# A nanobody against a DUF1508 protein, trial by trial

The surface this nanobody covers on its target, a DUF1508 domain-containing protein from Bacillales, combines short strands and loops, with a charged patch beside hydrophobic side chains. All structures and binding outcomes here come from computation, not experiment.

Target: MLELVKDIYSPSKAYKVEINKRSRDGLLEIDAYFWDSKWETWLQTSTGFSLTDNIDRAMAIAKEKLRVCSGEIIE

Starting binder: QVQLQESGGGLVQAGGSLRLSCAASGSTFSLDLMGWYRQAPGKQRELVAVIFGGTPIYADSVKGRFTISRDNAKNTVYLQMDSLRPEDTAVYYCNAESTRYPGGEYWGQGTQVTVSS

Predicted structure:
Amino acid sequence: MLELVKDIYSPSKAYKVEINKRSRDGLLEIDAYFWDSKWETWLQTSTGFSLTDNIDRAMAIAKEKLRVCSGEIIE
Amino acid sequence: QVQLQESGGGLVQAGGSLRLSCAASGSTFSLDLMGWYRQAPGKQRELVAVIFGGTPIYADSVKGRFTISRDNAKNTVYLQMDSLRPEDTAVYYCNAESTRYPGGEYWGQGTQVTVSS
Repeated sequence: MLELVKDIYSPSKAYKVEINKRSRDGLLEIDAYFWDSKWETWLQTSTGFSLTDNIDRAMAIAKEKLRVCSGEIIE
Repeated sequence: QVQLQESGGGLVQAGGSLRLSCAASGSTFSLDLMGWYRQAPGKQRELVAVIFGGTPIYADSVKGRFTISRDNAKNTVYLQMDSLRPEDTAVYYCNAESTRYPGGEYWGQGTQVTVSS
């Protein structure tokens, strides 16, 4: 079970990254998604999720994932 | 069909050491997150350590005493437990997970670690 802690969107809104807290161990899971307009849903990118125990590190990972998957400027 | 085979548990005096091993077999995809959880009598299962891409994450209660490592060629994760305390007494479970393929989470049968005072 995952609890959403925070999300960030690319400027185009075509990509987002979620930071989710895992119930079984309390670790932070960082998941990147793209919007699939055909199925009207968010699909996970092929890179898989990342894991950390620190929220500041999770934000840094999230921004980097968003930069890589979207190719957009992320502040 | 994925199997996790644990070994290395046992009885040890406080201050002693044990090394746990867990070998994964039968997976057709990468199990890129492996680790150890433990459950003491009357308590919920809790994180001990996980390793992802060579980066370990430890529970605060074991930092500095336990070391997780992984041999990717053997698909095996190890837990070196030093300076053992009676509070470390628990059943230790190996866990493996795919970060890329849904439904790829697996558990071992557990191995008992008992630390006598």

Numbering is sequential along each chain, not by an antibody scheme. Each trial mutates the incumbent, the best binder so far, and is compared with it.

## Around target F49 and the charged patch

Q: Binder F52 grazes target F49 and S50, and binder S98 grazes F49. F52->W with S98->T: keep or toss, binding-wise?

A: Toss; predicted binding worsens greatly. No reliable complex emerges. Both mutations add bulk, so crowding is possible.

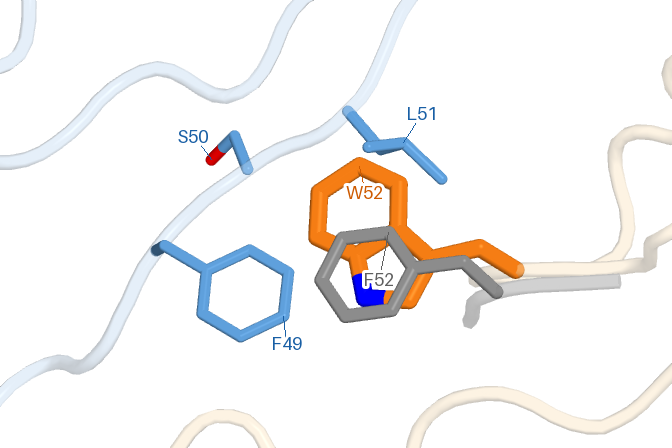
F52->W beside target F49, S50 and L51, with the old side chain gray, the new one orange and target residues blue. Here and below, any dashes link polar atoms that lie close in one sampled model; the text counts only contacts that most of the models share.

Q: Binder T99 lies against target F49, their backbones hydrogen-bonded. Does T99->S, with F52->Q at the grazing position, raise, lower or preserve predicted binding?

A: It raises it, and this pair becomes the incumbent. Q52 hydrogen-bonds to the backbone of target F49 and L51, which a phenyl ring cannot do. S99 keeps the F49 contacts and adds target G48 and a backbone hydrogen bond to Q44. Either mutation may contribute.

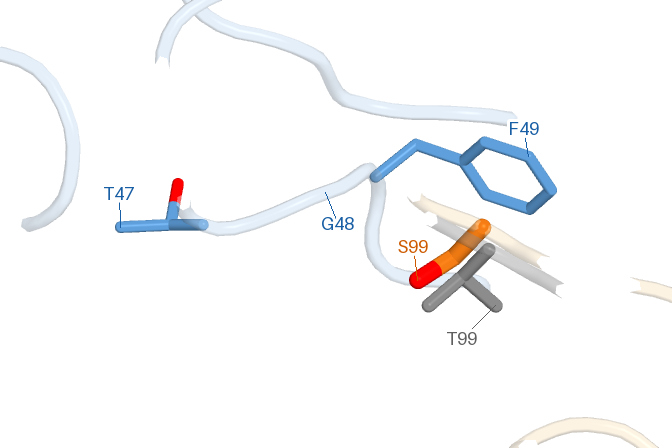
T99->S beside target T47, G48 and F49.

Q: Binder E97 forms salt bridges with target R22 and R24, near the like-charged E29, and binder E105 also pairs with R24. Is predicted binding diminished by E97->M with E105->W?

A: Yes, severely, and the binder cannot be placed with confidence. The arginines probably need their acidic partners.

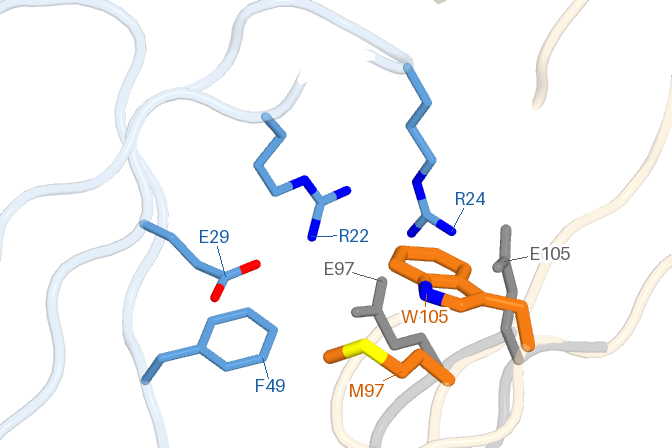
E97->M and E105->W, overlaid on the earlier pose, near target R22, R24, E29 and F49.

Q: Binder Q52 bonds to the target backbone, while binder S99 contacts target Q44, G48 and F49. Does Q52->L with S99->T affect binding?

A: It seems to: predicted binding weakens sharply, with no dependable pose. Leucine cannot make glutamine's side-chain hydrogen bonds, a plausible cause.

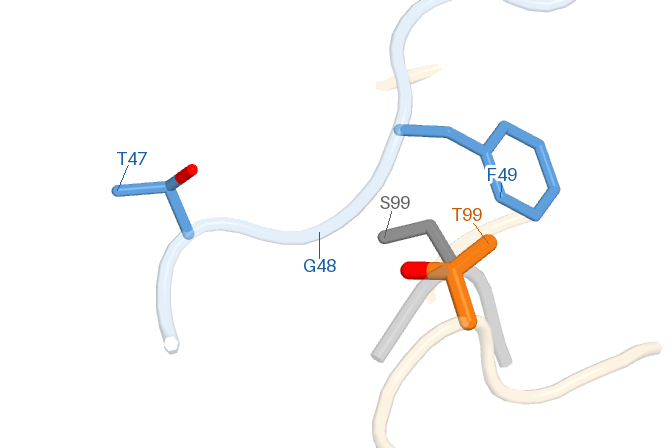
S99->T, overlaid on the earlier pose, near target T47, G48 and F49.

## The strand around target L51 and its neighbours

Q: Binder I57 rests on target L27, L51, T52 and D53, and binder R100 on target T47 and G48. Is I57->P with R100->W predicted to strengthen or weaken binding?

A: To weaken it greatly; the complex is left uncertain. Proline may distort CDR2, though tryptophan could share the blame.

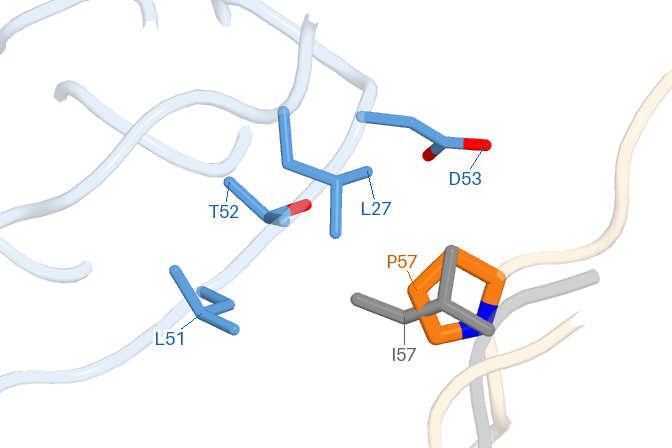
I57->P beside target L27, L51, T52 and D53.

Q: Binder Q52 holds the target backbone, and binder E97 the two arginines. Q52->Y with E97->Y: keep or toss?

A: Toss; predicted binding is far worse, without a credible pose. Losing both an amide and a charge probably costs more than the rings can repay.

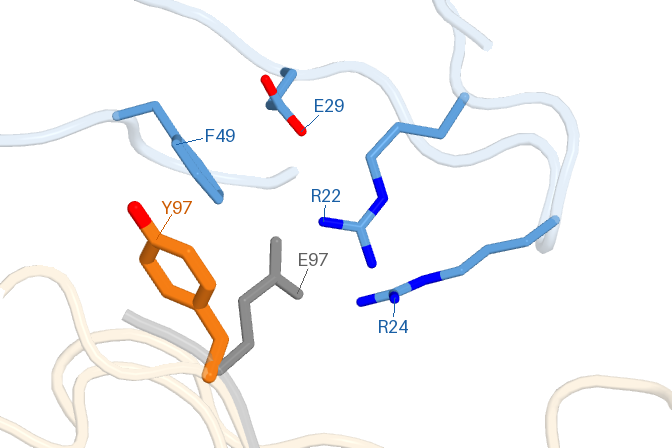
E97->Y, overlaid on the earlier pose, near target R22, R24, E29 and F49.

Q: Binder L33 nestles against target F49 and L51, whose backbone Q52 bonds. Does L33->F with Q52->M raise, lower or preserve predicted binding?

A: It lowers it steeply, leaving no trustworthy placement. The ring may be too large, and methionine lacks the amide.

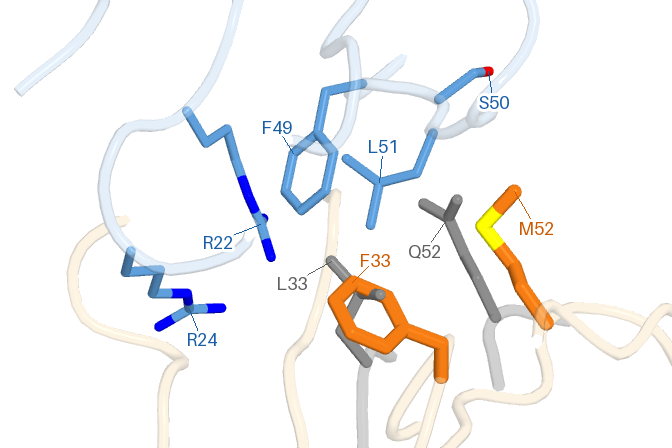
L33->F and Q52->M near target R22, R24, F49, S50 and L51.

Q: Is predicted binding diminished when Q52->M, at that backbone contact, accompanies R100->S, at the contact with target T47 and G48?

A: Yes, heavily. M52 leans on target L51 without the hydrogen bonds, S100 only brushes target S46 and G48, and binder S99 loses G48. Both positions appear to grip less well.

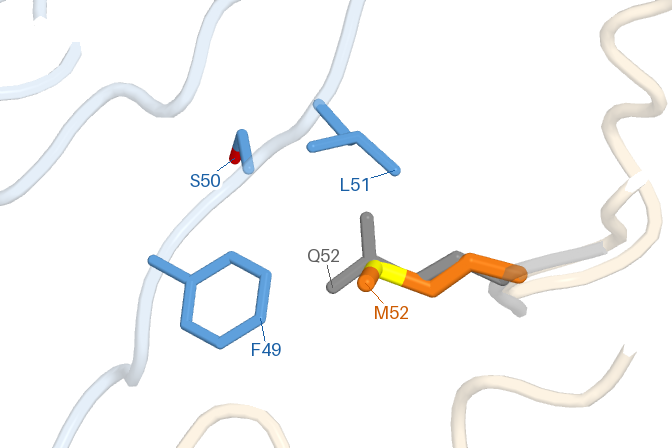
Q52->M beside target F49, S50 and L51.

Q: Binder I57 covers target L27 and L51 through D53, while binder N95 now just brushes target R24. Does I57->K with N95->Q affect binding?

A: It seems to: predicted binding falls sharply, and no clear pose forms. Lysine may sit poorly against leucines, despite the nearby aspartate.

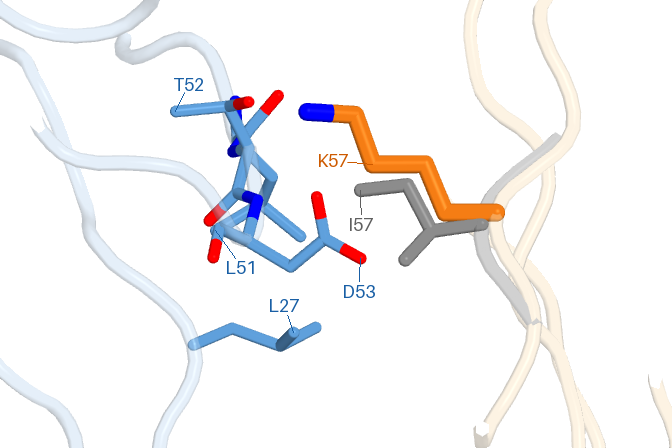
I57->K, overlaid on the earlier pose, near target L27, L51, T52 and D53.

## The loop from target S46 to F49

Q: Binder Y58 skims target D53, and binder S99 tucks against G48 and F49. Is Y58->N with S99->Y predicted to strengthen or weaken binding?

A: To weaken it greatly. N58 has no lasting contact. Y99 reaches target D31 but loses the backbone bonds to Q44 and F49. Binder Y37 and W107 gain contact with target R24, while binder L33, I57 and R100 shed contacts, suggesting that the ring disturbs the fit.

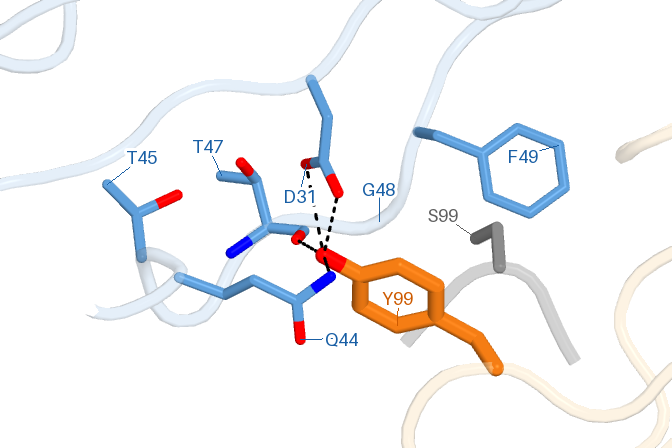
S99->Y among target D31, Q44, T45, T47, G48 and F49.

Q: Binder S99 and R100 together cover target T47 through F49. S99->L with R100->W: keep or toss?

A: Toss; predicted binding worsens greatly. L99 keeps the backbone bonds but loses target G48, while W100 spreads from target Q44 to G48. Broader contact need not mean a better fit.

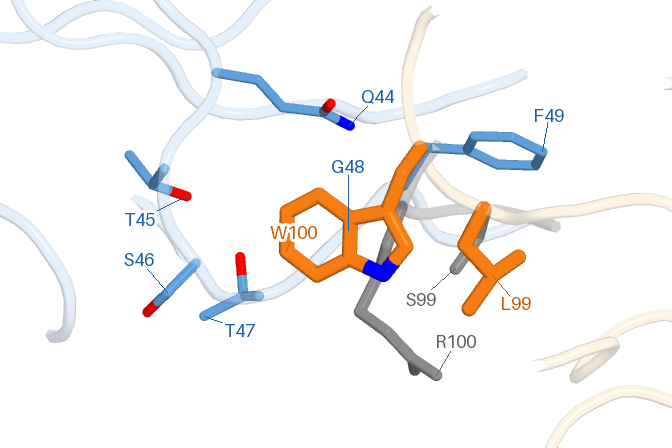
S99->L and R100->W along target Q44 through F49.

Q: Binder V50 lightly meets target L27, and binder R100 lies along T47 and G48. Does V50->Y with R100->A raise, lower or preserve predicted binding?

A: It lowers it. Y50 reaches target L51, but A100 only skims target Q44 and G48. Alanine may be too short to cover the loop.

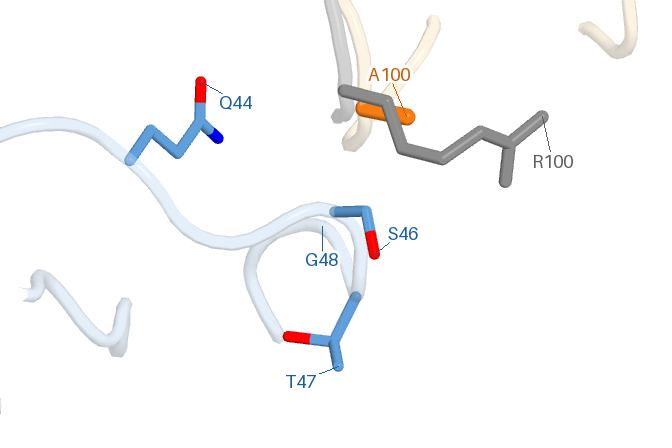
R100->A near target Q44, S46, T47 and G48.

Q: Binder F29 makes no lasting target contact, while S99 meets Q44, G48 and F49. Is predicted binding diminished by F29->S with S99->T?

A: No, it is about the same, and the incumbent stays. S29 remains uninvolved and T99 keeps serine's contacts. This suggests that position 52 drove both the earlier gain with F52->Q and the loss with Q52->L.

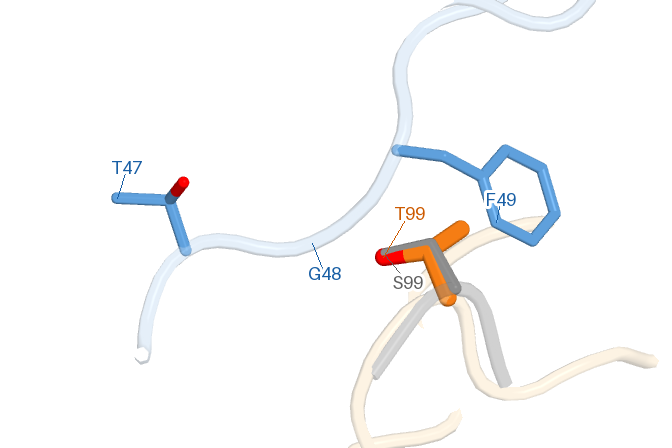
S99->T beside target T47, G48 and F49.

## The hydrophobic and charged patches and their rim

Q: Binder L33 touches target F49 and L51, and binder N95 brushes target R24. Does L33->R with N95->R affect binding?

A: It seems to: predicted binding drops steeply, with no convincing complex. One positive charge would face hydrophobic residues and the other an arginine, both probably unfavorable.

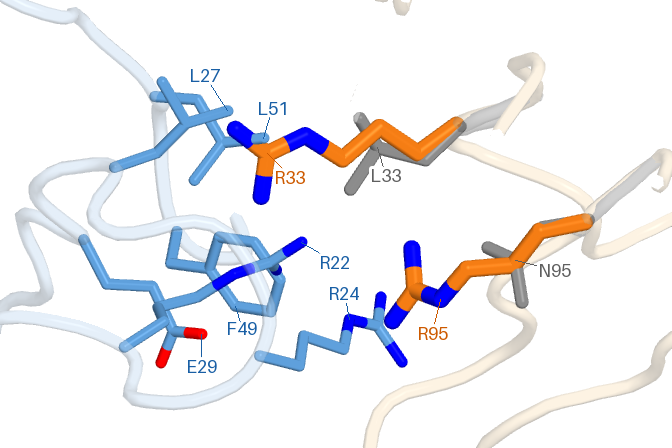
L33->R and N95->R, overlaid on the earlier pose, near target R22, R24, L27, E29, F49 and L51.

Q: Binder Q52 bonds to the backbone of target F49 and L51, and binder R100 covers T47 and G48. Is Q52->R with R100->Y predicted to strengthen or weaken binding?

A: To weaken it greatly, leaving the pose unresolved. Arginine donates hydrogen bonds but may lack the geometry this backbone needs.

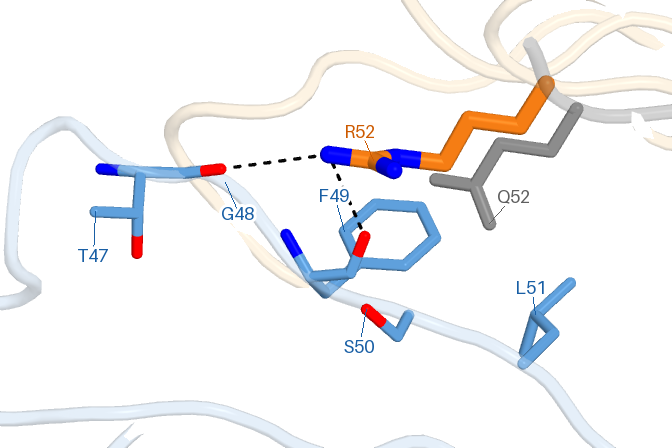
Q52->R near target T47 through L51.

Q: Binder N95 grazes target R24, and binder S99 pairs its backbone with target F49. N95->G with S99->K: keep or toss?

A: Toss; predicted binding is far worse. G95 still grazes R24 and K99 forms a salt bridge with target E29, but the pose shifts. Position 99 loses its backbone bonds, binder Q52 loses its bond to L51, and binder R100 leaves G48. The new bridge apparently cannot compensate.

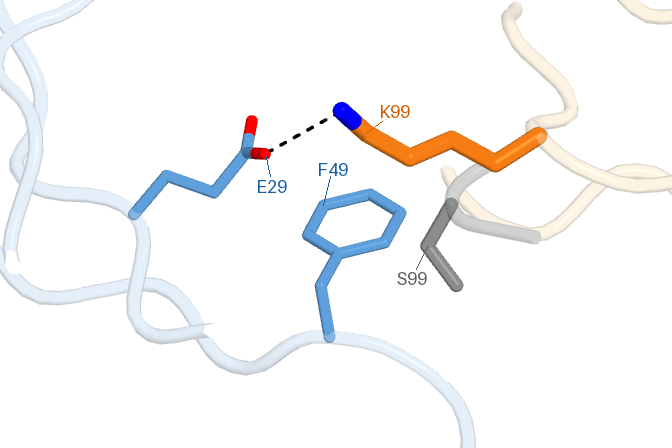
S99->K near target E29 and F49, with the old binder overlaid on the new pose.

Q: Binder R100 rests on target T47 and G48, while binder G104 has no regular contact. Does R100->Y with G104->L raise, lower or preserve predicted binding?

A: It raises it, giving a new incumbent. Y100 covers the same residues and L104 stays off the target, so the contacts do not explain the gain. Tyrosine's acceptability here points to Q52->R as the earlier problem.

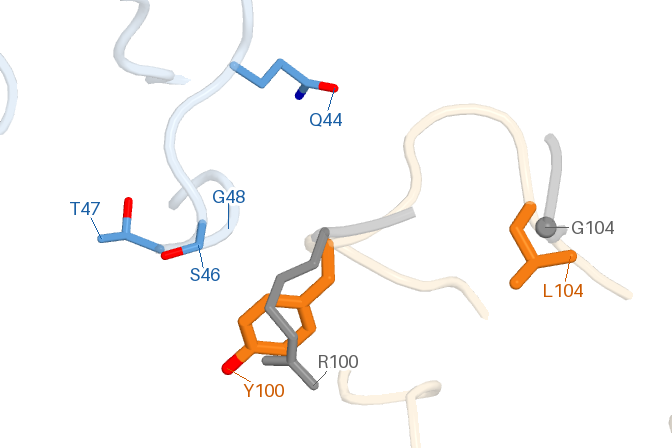
R100->Y and G104->L near target Q44, S46, T47 and G48.

Q: Binder L33 sits against target F49 and L51, while binder T55 has no persistent contact. Is predicted binding diminished by L33->I with T55->I?

A: No; it is enhanced, and both mutations are kept. I33 meets the same partners and I55 none. Isoleucine's branching may fit better at 33, but the contacts do not show why the pair helps.

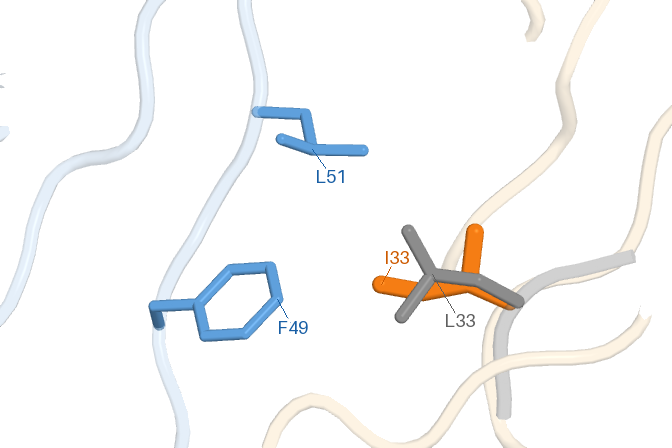
L33->I beside target F49 and L51.

## What this target wants

The best design carries L33->I, F52->Q, T55->I, T99->S, R100->Y and G104->L. It is predicted to bind far better than the start, with a confidently modelled interface.

Final binder: QVQLQESGGGLVQAGGSLRLSCAASGSTFSLDIMGWYRQAPGKQRELVAVIQGGIPIYADSVKGRFTISRDNAKNTVYLQMDSLRPEDTAVYYCNAESSYYPGLEYWGQGTQVTVSS

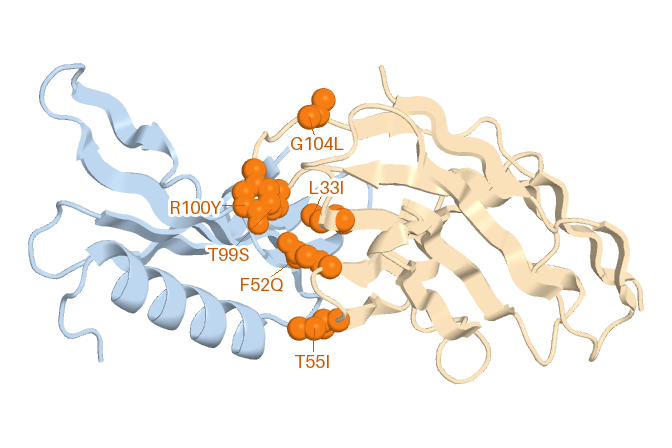
The final complex, target pale blue and binder pale orange, with side chains that differ from the start as orange spheres.

The predictions favor glutamine at binder 52, bonding to the backbone of target F49 and L51, and a small serine or threonine at 99, pairing backbones with F49. They favor aliphatic side chains at binder 33 and 57 over the target's F49 and L51 region, and tyrosine or arginine at 100 along target T47 and G48. Binder E97 and E105 supply negative charge for the target arginines. Binder N95 and Y37 hydrogen-bond to target R24 and D25 respectively, while binder L47 meets target L27, and binder P102 meets target Q44 and F49.

Since mutations came in pairs, individual blame is inferred. With that caution, the predictions argue against replacing Q52, enlarging 99 beyond threonine, shrinking 100, removing the glutamates, or putting positive charge on the hydrophobic patch.